Mutational analysis of a minibinder against the Chikungunya virus macro domain

The starting design is a 64-residue minibinder that rests its second and third helices, and the loop joining them, against the macro domain of Chikungunya virus polyprotein P1234.

Target sequence: APSYRVKRMDIAKNDEECVVNAANPRGLPGDGVCKAVYKKWPESFKNSATPVGTAKTVMCGTYPVIHAVGPNFSNYSESEGDRELAAAYREVAKEVTRLGVNSVAIPLLSTGVYSGGKDRLTQSLNHLFTAMDSTDADVVIYCRDKEWEKKISEAIQMRT

Starting design: VAALERSRGSRAYRLLRRNRRRLRRRGSREPSPVVLAFLARKFHEDDGIDEATAERELRAYFRS

Structure prediction before any mutation:
């Protein structure tokens, strides 16, 4: 069974066995999480491009970076965006299992510049839970906002 | 496992113990190469143990 925790800190300073990048489909350095991941693991961006709704692992030395591309909700209907978001998280879970890791650092996909201007915390978090519940990993969710940390922590507690 | 034993109080050793407990719950599965490399790096960063030495001792630790 998986475990869930939340940390309000820079995901690039995680202590987990792999990290999920909130990637764009072109495999380019972006802003926010993607910028922090690029600064720490720049070699992981070589050939990292992967379509919306998918995830692709690229190693930086021996450290896996899972580039997961959530939809930009400005470019998708609510229903198509929701399906692509769920699919991206499912691919993350598959990569975690394939890599044989026991822990993963993960952001909430599609909650920043890709949110389409809507608060998507609950939506993204529920898809994260659905996908990662199929793993045995220690899942550490990273955020920067105090209110989001509290809400994520409360959501984790309600599931136990 | 002499170098690992000298680091029993470290964060890296706590991570090692957690990984061992997880493997025990799953039976006798070996840790993946990713996990071994990760732990070796943590012992290097936290305790100054040469990564090759740490990896060798980690393999022995999981075999025992």
């Amino acid at each position: 069974a998986p475990s869930y925790r939340v940390k309000r800190m820079d995901i690039a300073k995680n202590d987990e066995e792999c990290v999920v990048n909130a990637a764009n489909p072109r495999g380019l350095p972006g802003d926010g999480v993607c910028k922090a991941v690029y600064k720490k693991w720049p070699e992981s961006f070589k050939n990292s491009a992967t379509p919306v709704g998918t995830a692709k692992t690229v190693m930086c030395g021996t450290y896996p970076v899972i580039h997961a591309v959530g939809p930009n909700f400005s470019n998708y209907s609510e229903s198509e965006g929701d399906r692509e978001l769920a699919a991206a998280y499912r691919e993350v879970a598959k990569e975690v299992t394939r890599l044989g890791v026991n822990s993963v650092a993960i952001p909430l996909l599609s909650t920043g510049v890709y949110s389409g201007g809507k608060d998507r915390l609950t939506q993204s978090l529920n898809h994260l839970f659905t996908a990662m519940d199929s793993t045995d990993a220690d899942v550490v969710i990273y955020c920067r906002d105090k209110e989001w940390e509290k809400k994520i922590s409360e959501a984790i507690q309600m599931r136990t | 496992v002499a170098a690992l034993e000298r680091s029993r109080g470290s964060r890296a050793y706590r991570l090692l113990r957690r990984n061992r407990r997880r493997l025990r719950r799953r039976g006798s599965r070996e840790p993946s190469p990713v996990v071994l490399a990760f732990l070796a790096r943590k012992f290097h960063e936290d305790d100054g143990i040469d990564e090759a030495t740490a990896e060798r001792e980690l393999r022995a630790y999981f075999r025992s």

On binder helix 2, R11 forms a salt bridge with target D15, R18 and R22 with target D138, and R26 with target D136, while N19 and R26 hydrogen-bond to target N102. On helix 3, V34 lies against target P64 and V101, F38 covers the acidic target loop D15–E17, and K42 pairs with target D15.

All structures and binding changes described here are computed predictions, not experimental observations. Each variant is compared with the reference, the best design up to that point, and mutations always refer to the binder.

(1) The binder carrying N19F is predicted to roughly match the reference, here the starting design. The ring trades a hydrogen bond to target N102 for packing on target E17 and N102, while binder R26 and S32 lose hydrogen bonding to the target backbone. Gains and losses may cancel, and N19 is retained.

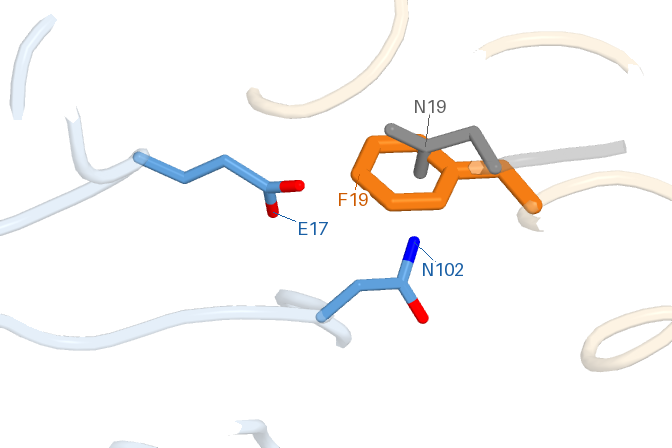
N19F beside target E17 and N102, with the old side chain gray, the new one orange and target residues blue. Throughout, dashed lines are the polar contacts of just the one model drawn; the text follows the consensus of the predictions, so the two can differ.

(2) S32N is predicted to be unfavorable for binding. In the connecting loop, asparagine keeps serine's hydrogen bonds to the backbone of target L99 and G100, but binder V34 loses contact with target V101. The larger residue may nudge the neighboring helix out of place.

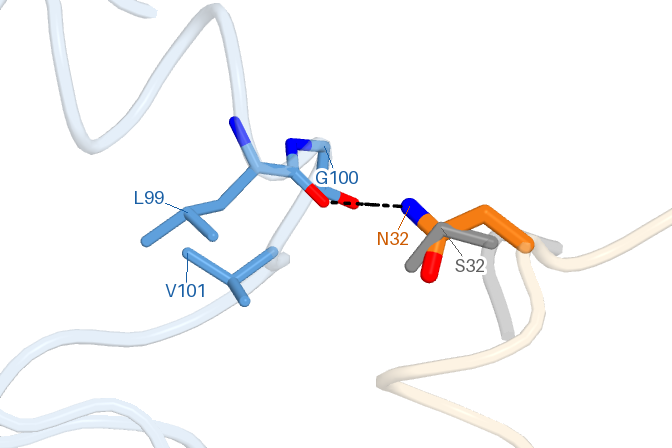
S32N with target L99, G100 and V101.

(3) Versus the reference, F38V is predicted to bind far worse. Phenylalanine spreads across target D15, E16 and E17, whereas the valine variant has no reliable bound arrangement. A short, branched side chain probably cannot cover the same surface.

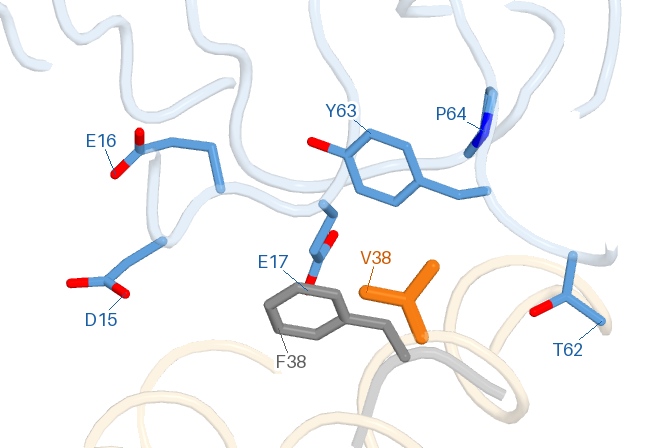
F38V with target D15–E17 and T62–P64.

(4) The F38K variant is expected to bind the target far worse. Although lysine might seem suited to an acidic loop, the binder cannot be placed with confidence. Opposite charge apparently does not substitute for the packing of a broad, flat ring.

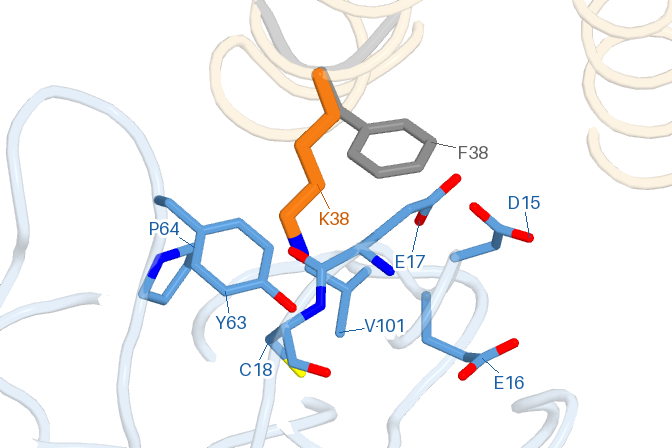
F38K overlaid on the reference pose, near target D15–C18, Y63, P64 and V101.

(5) For V34A with F38E, the prediction is far worse binding. Alanine shortens the side chain that meets target P64 and V101, and glutamate puts negative charge where the ring faced the acidic loop. No dependable complex emerges, and the two effects cannot be separated.

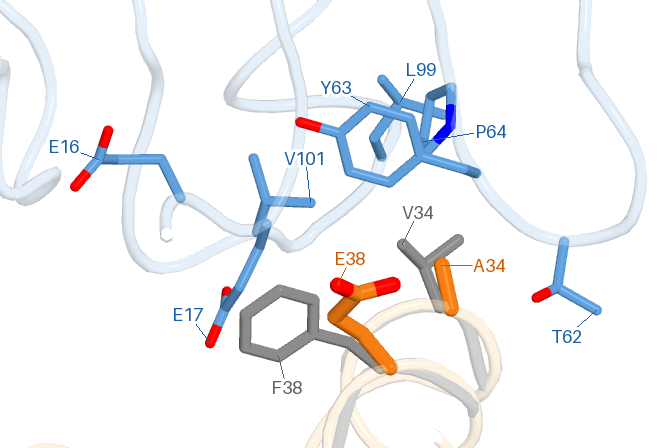
V34A and F38E overlaid on the reference pose, near target E16, E17, P64 and V101.

(6) The binder carrying K42L falls far short of the reference in predicted binding. Leucine cannot reproduce lysine's salt bridge with target D15, and the binder's placement becomes uncertain. This suggests that the charge pair helps anchor helix 3.

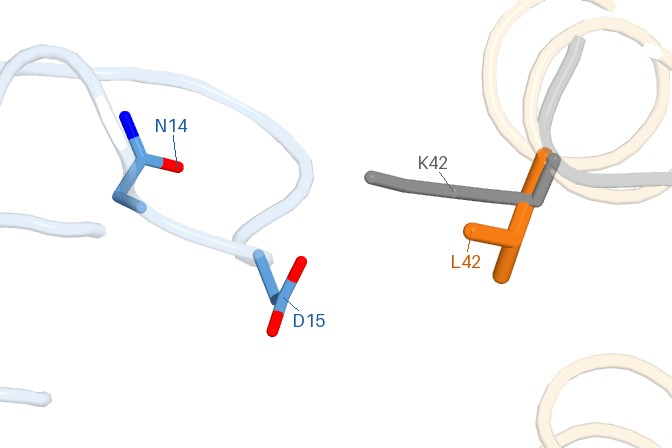
K42L overlaid on the reference pose, beside target N14 and D15.

(7) R18H is computed to be about neutral for binding. Arginine's salt bridge with target D138 gives way to a glancing contact. That bridge seems dispensable here, perhaps because binder R22 also pairs with this aspartate. The starting design remains the reference.

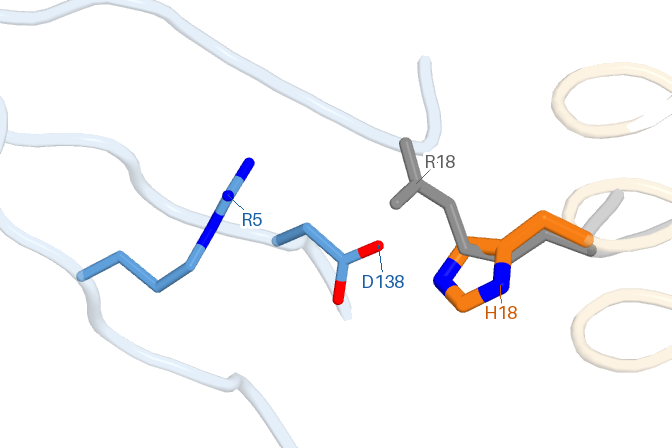
R18H with target R5 and D138.

(8) Versus the reference, R22L is predicted to bind better. Leucine gives up the salt bridge with target D138 but keeps the packing on target N102 and extends it to P2. Binder R26 and S32 lose their hydrogen bonds to the backbone of target D136 and G100, respectively. Nonpolar contact with proline plausibly outweighs these polar interactions, which must compete with water. R22L is carried forward.

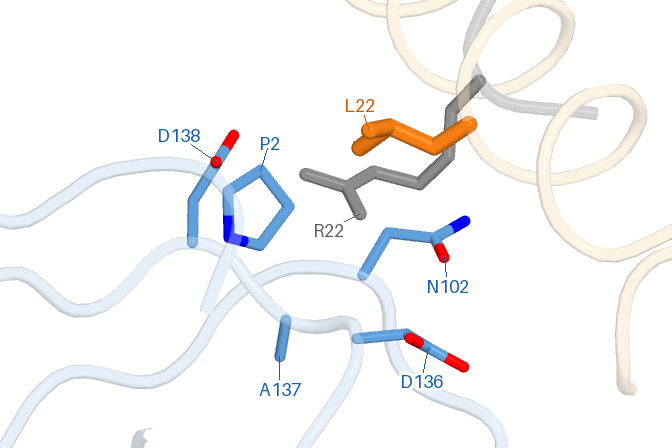
R22L with target P2, N102 and D136–D138.

(9) The variant combining S32W and R41H is expected to bind far worse. In the reference, S32 hydrogen-bonds to the backbone of target L99 and sits against G100, while R41 on helix 3 hydrogen-bonds to target T62. Tryptophan may crowd the target loop and histidine may not reach its partner, but the variant has no trustworthy structure and neither mutation is isolated.

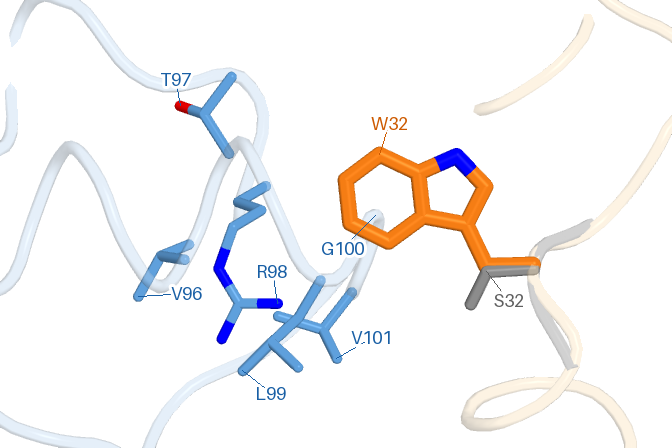
S32W overlaid on the reference pose, beside target V96–V101.

(10) For R26H, the prediction is weaker binding. Both side chains rest on target D136, but histidine hydrogen-bonds to that residue whereas arginine bonds to target N102. Binder S32 regains its bond to the backbone of target G100, yet arginine's reach across the site seems to be worth more.

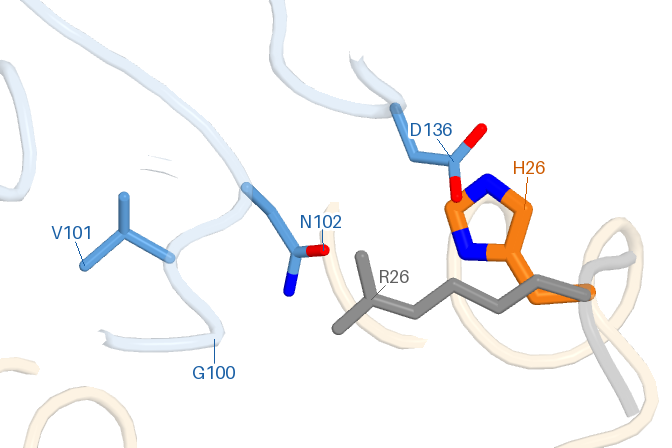
R26H with target G100–N102 and D136.

(11) The binder carrying L22V underperforms the reference in modelled binding. Valine still touches target N102 but no longer reaches P2. Binder R18 also loses its salt bridge with target D138, and binder N19 its packing on target N102. Nonpolar character alone appears insufficient without leucine's length.

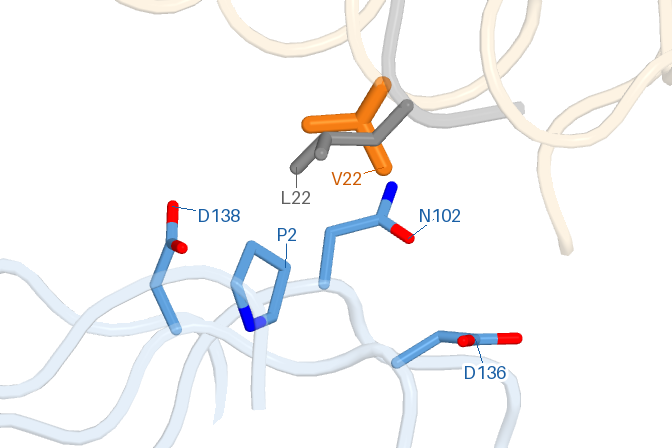
L22V with target P2, N102, D136 and D138.

(12) N19Y together with V34Y is predicted to be strongly unfavorable for binding. In the reference, N19 hydrogen-bonds to target E17 and N102, and V34 contacts target P64 and V101. With both enlarged to tyrosine, no convincing binding mode is found, and this variant alone cannot show which change is responsible.

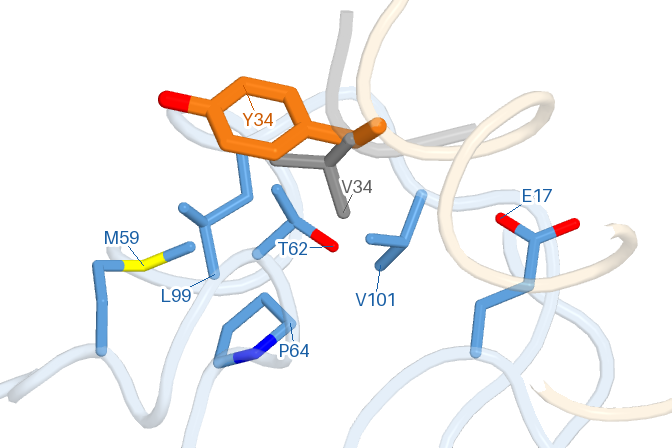
V34Y in the double variant, with target E17, M59, T62, P64, L99 and V101.

(13) Versus the reference, V34Y alone is predicted to bind better. Tyrosine keeps the contact with target P64 and exchanges V101 for M59 and L99, probably covering this nonpolar patch more fully. V34Y is carried forward. The comparison implicates N19Y in the preceding loss, at least alongside Y34. Since N19F is about neutral in the starting design, ring size alone does not explain that loss.

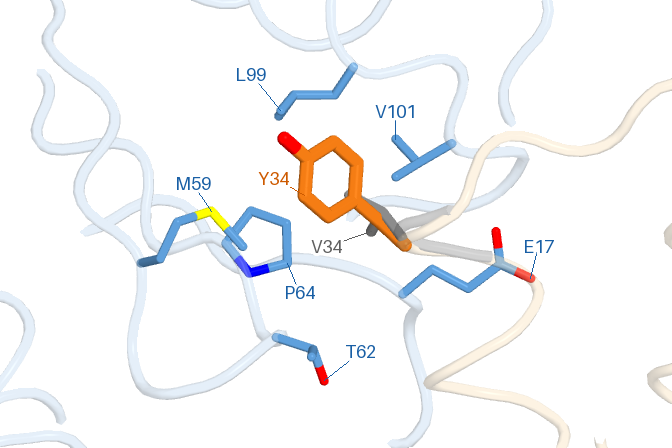
V34Y with target E17, M59, T62, P64, L99 and V101.

(14) The variant combining L23V and A37R is expected to bind the target better. Position 23 on helix 2 only grazes target N102 before and after, and position 37 on helix 3 rests on target T62 in both designs. The contacts therefore do not explain the gain, and neither mutation can be credited alone. Both are carried forward.

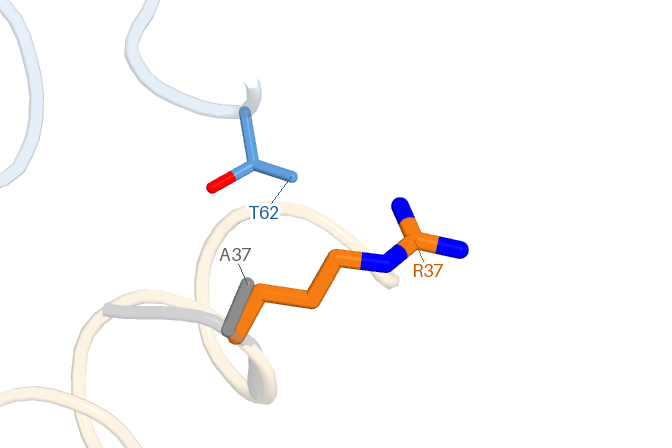
A37R beside target T62.

(15) For L22N with R37S, the prediction is far worse binding. Asparagine stays against target N102 and hydrogen-bonds to D138 but loses P2, while serine keeps the contact with target T62. Binder R26 gains polar interactions with target V101 and D136, whereas binder R18 comes close to the like charge of target R5. Lost nonpolar packing and charge repulsion may both contribute, although the share of each mutation is unknown.

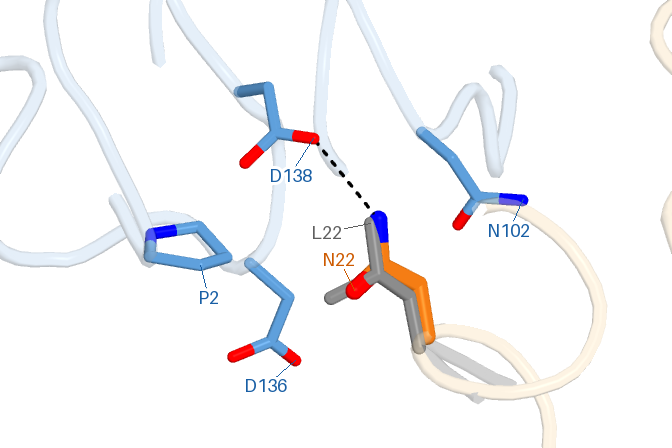
L22N with target P2, N102, D136 and D138.

(16) The binder carrying F38S is predicted to underperform the reference by a wide margin. The reference ring now lies against target E16, E17 and Y63, and with serine the complex cannot be modelled reliably. As with valine and lysine, loss of the broad aromatic surface is the likely cause.

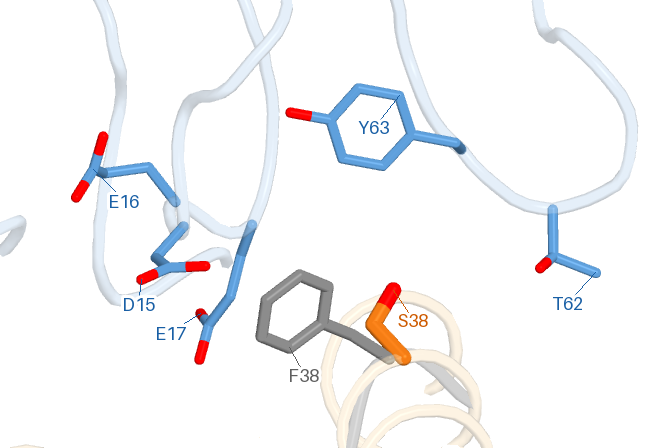
F38S overlaid on the reference pose, near target D15–E17, T62 and Y63.

(17) L22R is computed to be strongly unfavorable for binding. The reversion removes the leucine that packs against target P2 and N102 and leaves the binder without a well-defined position. The direction agrees with the earlier gain from R22L. However, the starting design accommodates arginine here, and the contacts do not explain why it now costs so much.

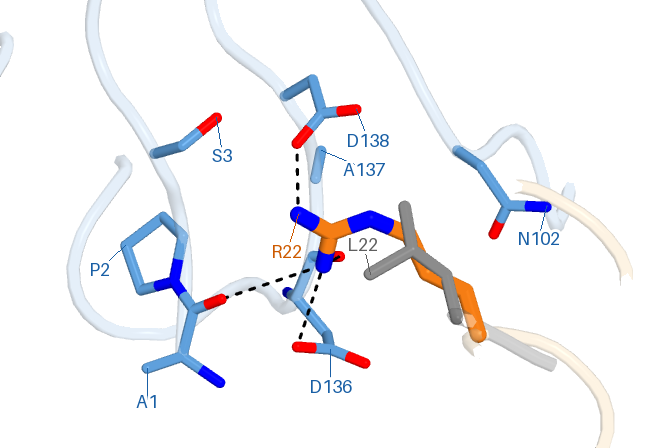
L22R with target A1–S3, N102 and D136–D138.

The best design overall is variant 14, which carries R22L, L23V, V34Y and A37R. It is predicted to bind far better than the starting design, and its interface is modelled with confidence.

Final design: VAALERSRGSRAYRLLRRNRRLVRRRGSREPSPYVLRFLARKFHEDDGIDEATAERELRAYFRS

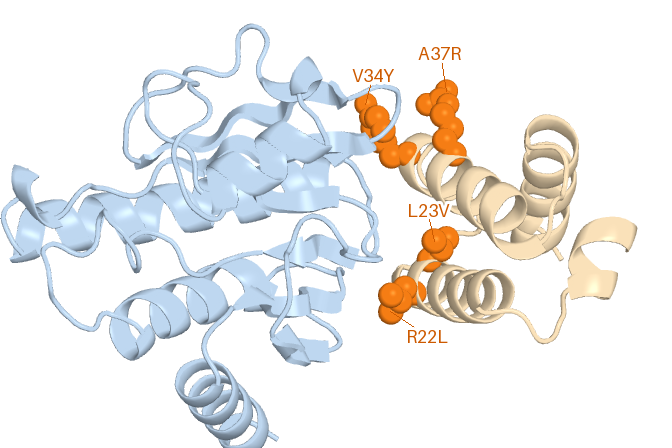
The final complex, with the target pale blue, the binder pale orange and side chains that differ from the start as orange spheres.

Against this target, the predictions favor well-fitted nonpolar and aromatic side chains supported by polar contacts. The interface appears to rest on binder F38 against target E16, E17 and Y63, binder Y34 across target M59, P64 and L99, and binder L22 against target P2 and N102. Around these, the favored binder keeps lysine at 42 for target D15, arginine at 26 for target N102 and D136, and a small serine at 32 against the target backbone. Binder V23 and R37 are supported only as a pair, and position 18 tolerates histidine in the starting design.

The predictions disfavor small or charged replacements at 38, valine or arginine at 22, loss of the charge at 42, and tyrosine at 19 alongside Y34. Although the site is acidic, positive charge appears useful only at particular positions and is a poor substitute for close packing at 22 and 38.